# Fitting an antibody to ClpS, one variant at a time

A tryptophan in a loop is the bulkiest residue of this binding site on ClpS, the bacterial ATP-dependent Clp protease adapter protein. The binder is an antibody Fv whose residues are marked heavy or light and numbered sequentially along each chain. All structures and outcomes here are computed predictions, not experimental measurements.

Target sequence: MTTPVATEQTQVEPTGAELGAEDRPWQTVVWNDPVNLMSYVTYVFQKLFGYSRDHATKLMLDVHHKGRAIVSSGSKEKVEADVTRLHAAGLWATMEQP

Starting design: VH: EVQLVESGGGLVQPGGSLRLSCAASGFDFLVSAFHWVRQAPGKGLEWVASIHLDSGGTYYADSVKGRFTISADTSKNTAYLQMNSLRAEDTAVYYCARNGLGEDGEPVNGFDYWGQGTLVTVSS VL: DIQMTQSPSSLSASVGDRVTITCRASQSSYHNFAWYQQKPGKAPKLLIYSASILLSGVPSRFSGSRSGTDFTLTISSLQPEDFATYYCQQRYGGRMLLTFGQGTKVEIK

Structure prediction before any mutation:
């Protein structure tokens, strides 16, 4: 006969402003550079992330016109993998936690 | 056939100005980036400036900021380097180079085509 | 300050030798590296981009690799047409910088 677990979790629906550092998602940031063209950046975003052409184009326009774009988010491990794949494609990428 | 042809080099006194041209043919000008790279006599390669023709973005090495301007005329398929306030250390062969789509349609993230170079000599 | 050191500055080798040229970056540039060959009086020619991708038409005896901030060009069996000066190039996104190594002259022994 198993007994119920005595500990009851208090559930609070987190918002971005209420999350602690460990709970906030990591972000993948792609930066502009002097070689990579708009069409190539769009292609890489579609290839690596499966984005629609329209979504990939919007992100690419941010890279070229704003100098950077947030292109994915998630766990530290997921974002580390995304950064690694972007580097292998020749894009300049970093990770950050908001 | 891809070609880049530089012109406009010559002898100029310090403080003078010169405009280099890079006439491009054999590829889609608008989906390319163009780069000026210089090589002083007996020295290595030094990046000078780049222009992305699809965004219009321009970028410069610190050694030439404020003195050089890269531009393009898409109706003539030509990139330019306007060089002002020239100094003796600007003496070099100036190459135009590009990156863009390769023959198989895949992007090449290196300078896969170069012109022949044009000599700029800055001396009194 | 971002710096790149190419070594050696020159080397002498015989046809058939294995030749290795190294560029060391002061900061990681990941796969944003290219290798160029230049013969006297000629424009540079792209050999390798994205650290290890061989440009179409470049002989397979050329290869590139990366280990951290160290980038290596290898010529597995030197041919007479390979006597030239070799330059590495890296780029730094965000800073909008492109730099070349100082070059390695490969001379006939």
């Amino acid at each position: 006969m198993t007994t119920p677990v005595a500990t009851e979790q208090t559930q609070v629906e987190p918002t971005g402003a209420e999350l602690g550092a460990e709970d906030r998602p990591w972000q993948t940031v792609v930066w502009n550079d002097p070689v990579n063209l708009m069409s190539y950046v769009t292609y890489v975003f579609q290839k690596l992330f499966g984005y629609s052409r329209d979504h990939a184009t919007k992100l690419m326009l941010d890279v070229h016109h704003k100098g950077r774009a947030i292109v994915s988010s998630g766990s530290k491990e997921k974002v580390e993998a995304d950064v690694t794949r972007l580097h292998a494609a020749g894009l300049w990428a970093t990770m950050e936690q908001p | 056939e891809v070609q880049l042809v530089e012109s406009g080099g010559g002898l100029v006194q310090p403080g003078g100005s010169l405009r280099l041209s890079c006439a491009a043919s054999g590829f889609d000008f608008l989906v390319s980036a163009f780069h000026w790279v210089r090589q002083a006599p007996g020295k290595g390669l030094e990046w000078v400036a780049s222009i992305h023709l699809d965004s219009g973005g321009t970028y410069y090495a610190d050694s030439v900021k404020g003195r050089f301007t890269i531009s393009a005329d898409t109706s003539k398929n030509t990139a330019y380097l306007q060089m002002n306030s020239l100094r003796a250390e600007d003496t070099a062969v100036y190459y135009c180079a590009r990156n863009g789509l390769g023959e198989d349609g895949e992007p090449v993230n290196g300078f896969d085509y170069w012109g022949q170079g044009t000599l700029v000599t800055v001396s009194s | 300050d971002i710096q790149m050191t190419q070594s050696p500055s020159s080397l002498s080798a015989s046809v058939g030798d294995r030749v290795t040229i190294t560029c060391r970056a002061s900061q990681s540039s990941y796969h944003n590296f290219a290798w160029y060959q230049q013969k006297p009086g000629k424009a540079p020619k792209l050999l390798i981009y994205s650290a290890s991708i061989l440009l179409s038409g470049v002989p397979s005896r050329f290869s590139g690799s990366r280990s951290g901030t160290d980038f290596t060009l290898t010529i597995s069996s030197l041919q007479p047409e390979d006597f030239a000066t070799y330059y590495c190039q890296q780029r730094y996104g965000g800073r909008m910088l492109l730099t070349f190594g100082q070059g390695t002259k490969v001379e006939i022994k």

At the start, heavy CDR-H2 and CDR-H3 and light CDR-L3 surround the target loop from Asp33 to Leu37, and the light chain also reaches target His87 and Trp92. Each variant is made from, and compared with, the working design, meaning the best one so far.

## Heavy Ser50Ile

Problem: With heavy Ser50Ile in CDR-H2, is the binder predicted to hold the target more firmly?

Solution: No, less firmly, so the serine stays. It only grazes target Pro34, and with isoleucine the binder cannot be placed reliably. A larger, branched side chain may crowd the target loop.

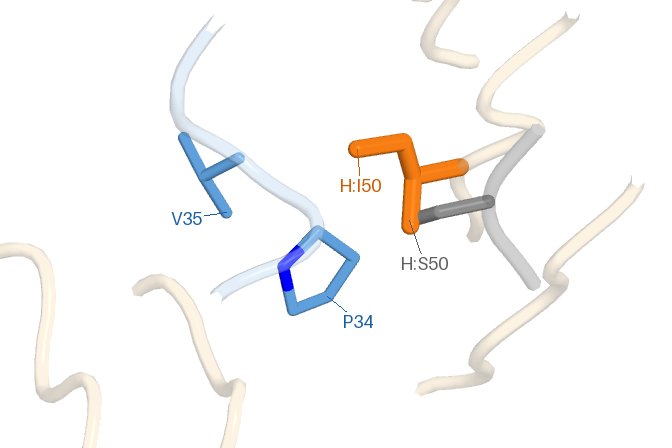
Heavy Ser50Ile near target Pro34 and Val35, with the old side chain in gray, the new one in orange and target residues in blue. These views use one predicted model apiece and draw its polar contacts as dashes; the text goes by what most predictions agree on, which may be fewer bonds.

## Heavy His52Gly and light Leu97Asp

Problem: How do heavy His52Gly in CDR-H2 and light Leu97Asp in CDR-L3 rate as a change to predicted binding?

Solution: Harmful, most likely, and neither is kept. The histidine rests against target Pro34 and hydrogen-bonds to its backbone, while the leucine brushes the same proline. The variant yields no dependable arrangement. Losing the histidine ring or putting a charge beside the nonpolar proline could each be responsible.

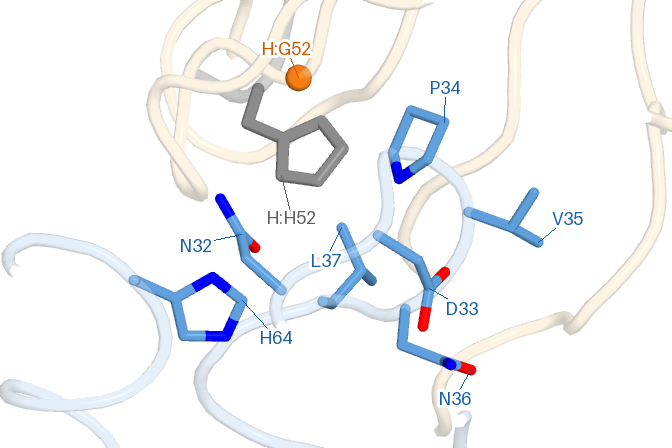
Heavy His52Gly beside target Asn32 through Leu37 and His64.

## Light Gly93Asn

Problem: Is light Gly93Asn in CDR-L3 expected to raise or lower binding?

Solution: Neither, most likely, and the working design stands. Glycine's backbone hydrogen bond to target Trp92 gives way to asparagine packing against that residue. The binder shifts, bringing heavy Glu106 and Pro107 against target Tyr43. Meanwhile, heavy His52 loses its packing with target Pro34, and heavy Tyr59 and Asn99 lose their hydrogen bonds to the target. Gains and losses appear to cancel.

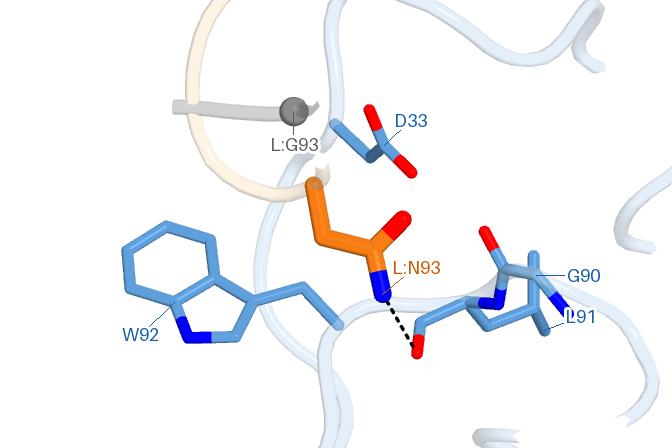
Light Gly93Asn near target Asp33, Gly90, Leu91 and Trp92, with the old binder laid onto the new pose.

## Light Met96Leu

Problem: What is the expected affinity change for light Met96Leu in CDR-L3?

Solution: None to speak of, so methionine remains. It lies against target Asn32, Asp33 and Pro34, whereas the shorter leucine keeps only the proline. Heavy Pro107 gains contact with target Tyr43, but heavy Tyr59 loses its hydrogen bond to target Asn32, and light Leu98 its packing against target Pro34. Either hydrophobic side chain seems adequate here.

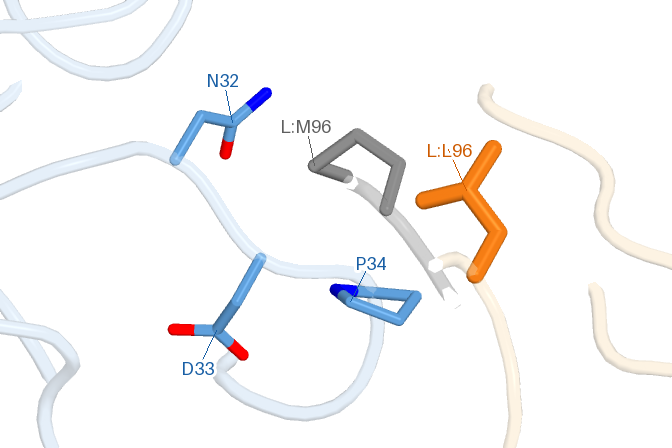
Light Met96Leu beside target Asn32, Asp33 and Pro34.

## Heavy Asn99Lys

Problem: Does heavy Asn99Lys in CDR-H3 make modelled binding worse or better?

Solution: Worse, and it is set aside. Asparagine hydrogen-bonds to the backbone of target Val35, while the lysine variant has no trustworthy placement. A long, charged side chain is probably hard to accommodate near the nonpolar target Val35 and Leu37.

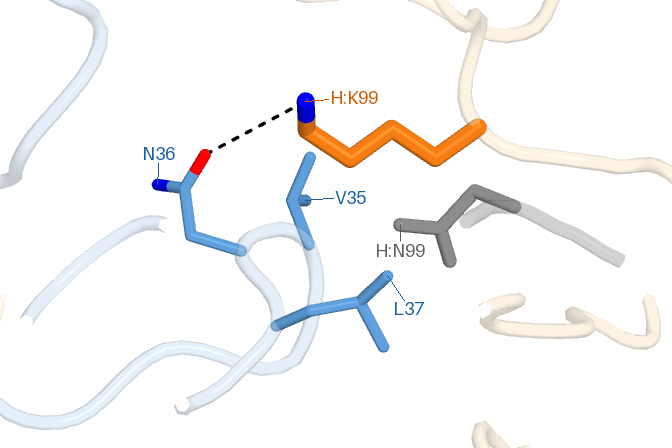
Heavy Asn99Lys beside target Val35, Asn36 and Leu37.

## Heavy Val31Ile

Problem: With heavy Val31Ile in CDR-H1, is the binder predicted to become less sticky toward the target?

Solution: No, about equally sticky, and valine stays. Both side chains merely skim target Leu37, so the extra carbon apparently has little to do. A new hydrogen bond from heavy Glu106 to target Tyr43 brings no evident advantage.

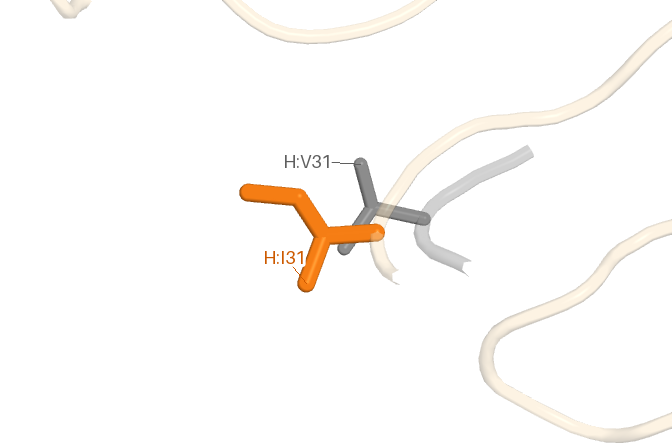
Heavy Val31Ile, with no target residue close enough to be drawn.

## Heavy Tyr59Ser

Problem: Given heavy Tyr59Ser in CDR-H2, is the binder expected to grip more firmly?

Solution: No, about as firmly as before, and the substitution is not adopted. Tyrosine hydrogen-bonds to target Asn32 and leans on target Pro34, while serine hardly reaches the proline. Giving up these contacts costs little, which suggests they are dispensable.

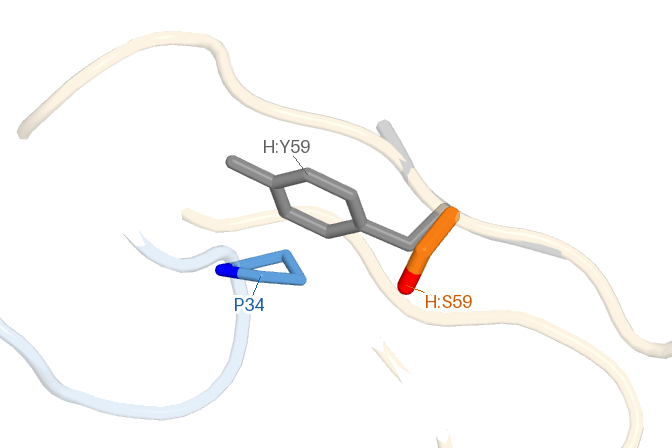
Heavy Tyr59Ser near target Pro34, with the old binder laid onto the new pose.

## Heavy His52Tyr and light Gly93Arg

Problem: How do heavy His52Tyr and light Gly93Arg rate as a change to predicted binding?

Solution: Beneficial, most likely, and both enter the working design. Where histidine engages only target Pro34, tyrosine spreads across Pro34, Val35 and Leu37 and hydrogen-bonds to the Val35 backbone. Arginine lies against target Trp92, replacing glycine's backbone hydrogen bond.

The binder also shifts. Heavy Glu106 and Pro107 meet target Tyr43, the glutamate adding a hydrogen bond, while heavy Ser55 leaves target Met38 and heavy Tyr59 and Asn99 lose their hydrogen bonds. A larger ring plausibly suits the nonpolar loop, and arginine often pairs well with tryptophan, but neither substitution can be credited alone.

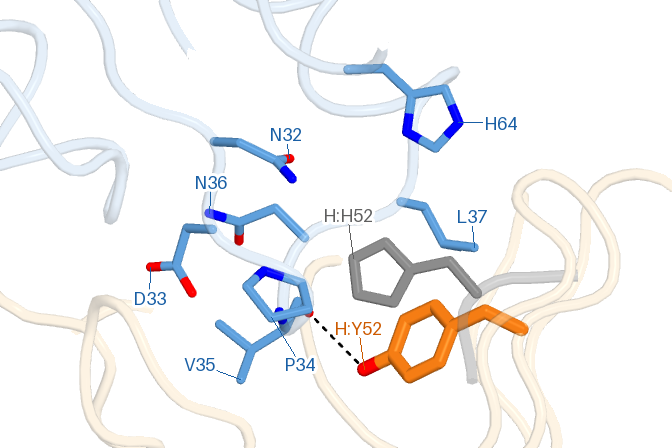
Heavy His52Tyr beside target Asn32 through Leu37 and His64.

## Heavy Tyr59Thr and heavy Asn109Val

Problem: Are heavy Tyr59Thr in CDR-H2 and heavy Asn109Val in CDR-H3 expected to raise or lower binding?

Solution: Lower it greatly, most likely, so both are dropped. The tyrosine contacts target Pro34, and the asparagine hydrogen-bonds to target Asn36 while resting on target Tyr40. No reliable complex emerges for the variant. The earlier tolerance of serine at heavy 59 casts suspicion on the branched, nonpolar valine, though the pair leaves this unproven.

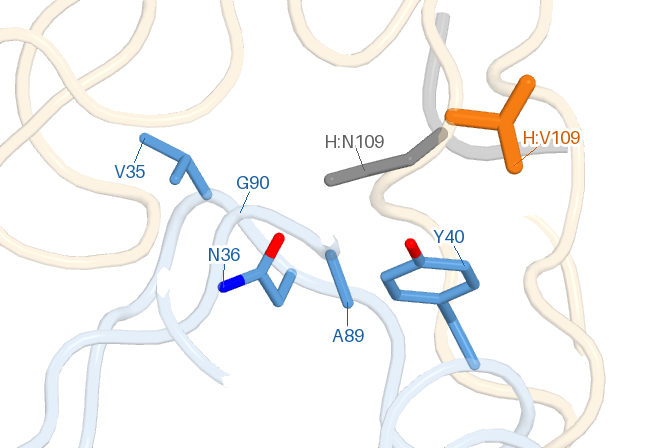
Heavy Asn109Val near target Val35, Asn36 and Tyr40, with the variant laid onto the earlier design's pose.

## Heavy Ser32Asn and heavy Asn109Thr

Problem: What affinity change is expected from heavy Ser32Asn in CDR-H1 together with heavy Asn109Thr?

Solution: A decrease, and neither is retained. Heavy 32 only grazes target Leu37 with either side chain. Threonine preserves the packing against target Tyr40 but lacks the hydrogen bond to target Asn36. Its shorter, branched shape may fit less well than asparagine, although heavy 32 could also contribute.

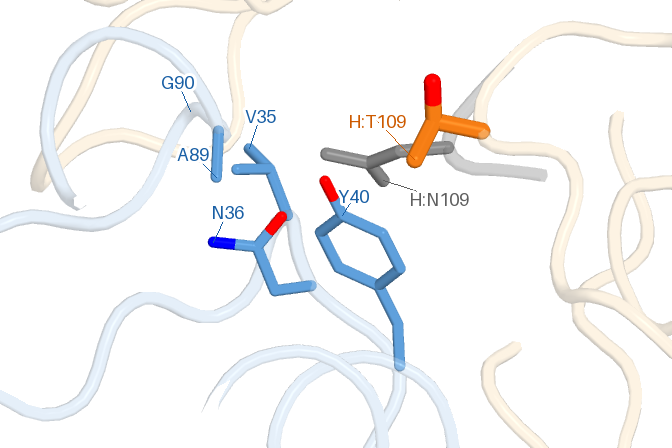
Heavy Asn109Thr near target Val35, Asn36 and Tyr40.

## Light Ile53Leu and light Tyr92Gln

Problem: Do light Ile53Leu in CDR-L2 and light Tyr92Gln in CDR-L3 make computed binding worse or better?

Solution: Neither, so the working design is unchanged. Light 53 loses a faint touch on target Ala88. Light Tyr92 has no consistent target contact in the working design, and glutamine only brushes target Val35. Both positions seem too peripheral for these substitutions to matter.

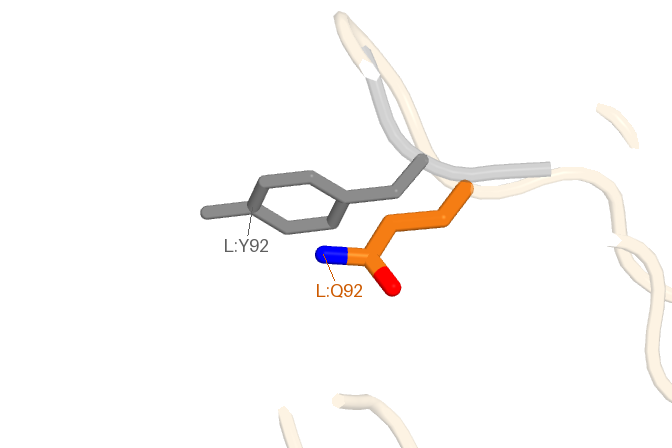
Light Tyr92Gln, with no target residue near enough to be drawn.

## Heavy Asn99Leu

Problem: With heavy Asn99Leu, is the binder predicted to become less sticky?

Solution: No, stickier, and leucine joins the working design. The asparagine, by now without its hydrogen bond to target Val35, sits against target Leu37. Leucine makes the same contact with a nonpolar side chain, probably a better match than an amide or lysine's charge.

Elsewhere, light Asn32 gains a hydrogen bond to the backbone of target Gly90, and the light Gly94 backbone gains one to target Asp33. The hydrogen bonds from heavy Glu106 to target Tyr43 and from heavy Asn109 to target Asn36 disappear, so neither seems essential.

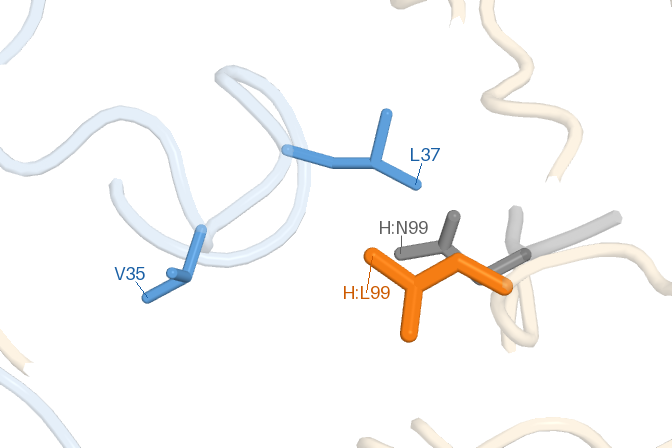
Heavy Asn99Leu beside target Val35 and Leu37.

## Heavy Leu99Ile and light Gly94Ile

Problem: With heavy Leu99Ile in CDR-H3 and light Gly94Ile in CDR-L3, does the modelled binder hold on more firmly?

Solution: No, less firmly, and both are discarded. Isoleucine at heavy 99 still meets target Leu37. Light 94 loses its backbone hydrogen bond to target Asp33 and makes no lasting contact, while heavy Glu106 loses its salt bridge to target Lys47. Glycine may permit a loop shape that isoleucine resists, but altered branching at heavy 99 could also matter.

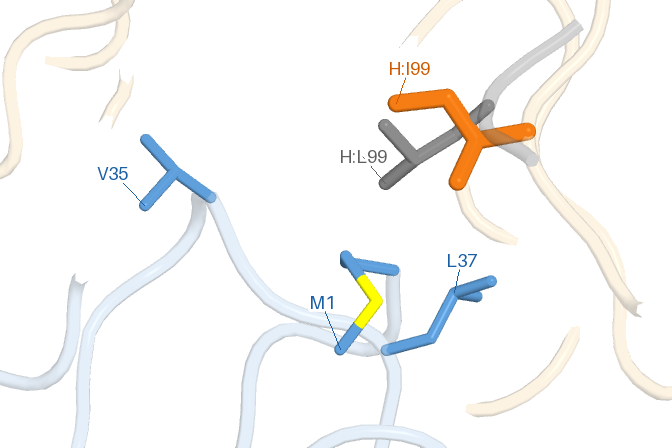
Heavy Leu99Ile with target Met1, Val35 and Leu37.

## Heavy Ser32Tyr and light Arg93Asp

Problem: How do heavy Ser32Tyr and light Arg93Asp rate as a change to predicted binding?

Solution: Very harmful, most likely, and neither is kept. Heavy 32 still only skims target Leu37. Aspartate scarcely reaches target Trp92, against which arginine packs, and light Gly94 loses its hydrogen bond to target Asp33. Heavy Asn109 regains its bond to target Asn36 without rescuing the variant. Lost packing and repulsion from target Asp33 are plausible causes, though the bulky tyrosine cannot be excluded.

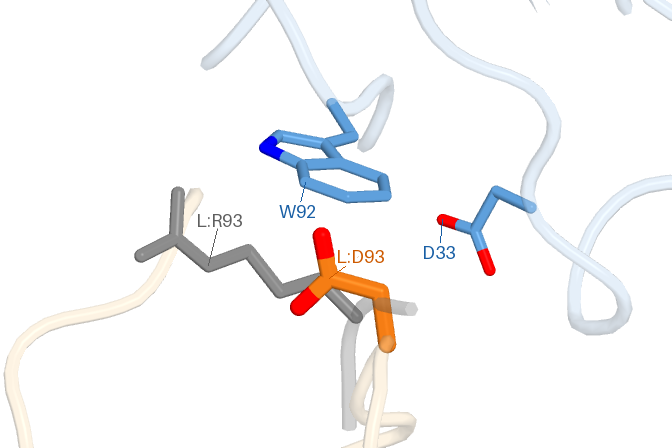
Light Arg93Asp beside target Asp33 and Trp92.

## Heavy Asp54Tyr

Problem: Is heavy Asp54Tyr in CDR-H2 expected to raise or lower binding?

Solution: Lower it greatly, most likely, so aspartate stays. It nestles against target Leu37 and Met38 and hydrogen-bonds to the Met38 backbone, whereas the tyrosine variant finds no convincing placement. A small carboxylate suits the exposed backbone amides at the start of a helix, and a large ring probably cannot fill that role.

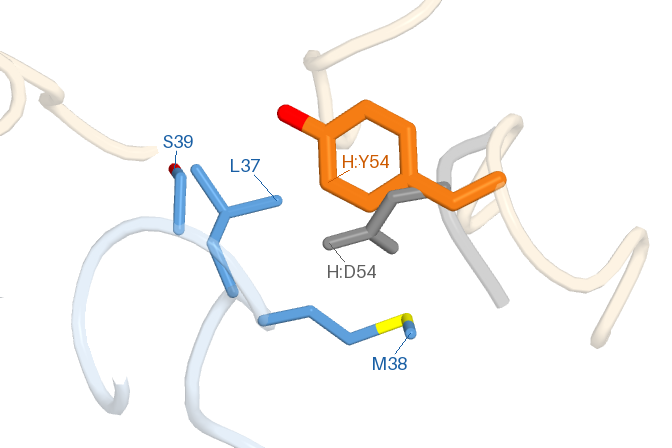
Heavy Asp54Tyr near target Leu37, Met38 and Ser39, with the variant laid onto the earlier design's pose.

## The resulting design

The best design carries heavy His52Tyr, heavy Asn99Leu and light Gly93Arg. It is predicted to bind far better than the starting design, with moderate confidence in its modelled interface.

Final design: VH: EVQLVESGGGLVQPGGSLRLSCAASGFDFLVSAFHWVRQAPGKGLEWVASIYLDSGGTYYADSVKGRFTISADTSKNTAYLQMNSLRAEDTAVYYCARLGLGEDGEPVNGFDYWGQGTLVTVSS VL: DIQMTQSPSSLSASVGDRVTITCRASQSSYHNFAWYQQKPGKAPKLLIYSASILLSGVPSRFSGSRSGTDFTLTISSLQPEDFATYYCQQRYRGRMLLTFGQGTKVEIK

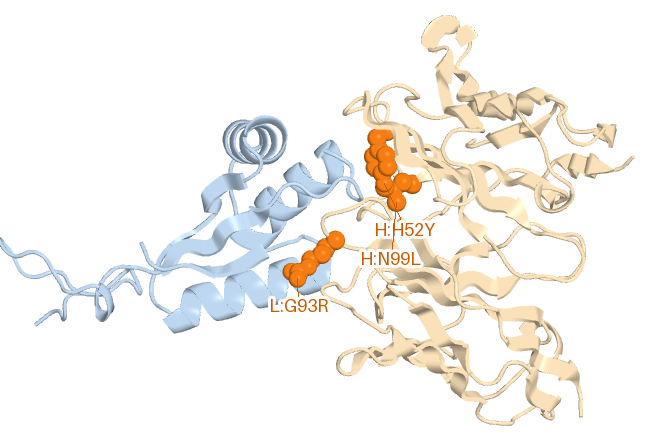
The whole final complex, with the target in pale blue, the binder in pale orange and side chains that differ from the start as orange spheres.

## What ClpS wants from a binder

The predictions favor covering target Pro34, Val35 and Leu37 with nonpolar surface while hydrogen-bonding to the nearby backbone. Heavy Tyr52 does both, heavy Leu99 adds hydrophobic packing, and heavy Asp54 bonds to the backbone of target Met38. Along that helix, heavy Pro107 and Asn109 meet target Tyr40, and heavy Glu106 pairs with target Lys47.

On the light chain, the favored design sets Arg93 against target Trp92, keeps a flexible Gly94 beside target Asp33, and uses CDR-L1 to contact target residues between His87 and Trp92. Heavy 31 and 59 and light 53, 92 and 96 each tolerate a substitution without gain.

The predictions disfavor isoleucine at heavy 50, a bulky ring at heavy 54 and lysine at heavy 99. With less certainty, since these substitutions come in pairs, they also argue against glycine at heavy 52, an acid at light 93, and beta-branched side chains at heavy 109 or light 94.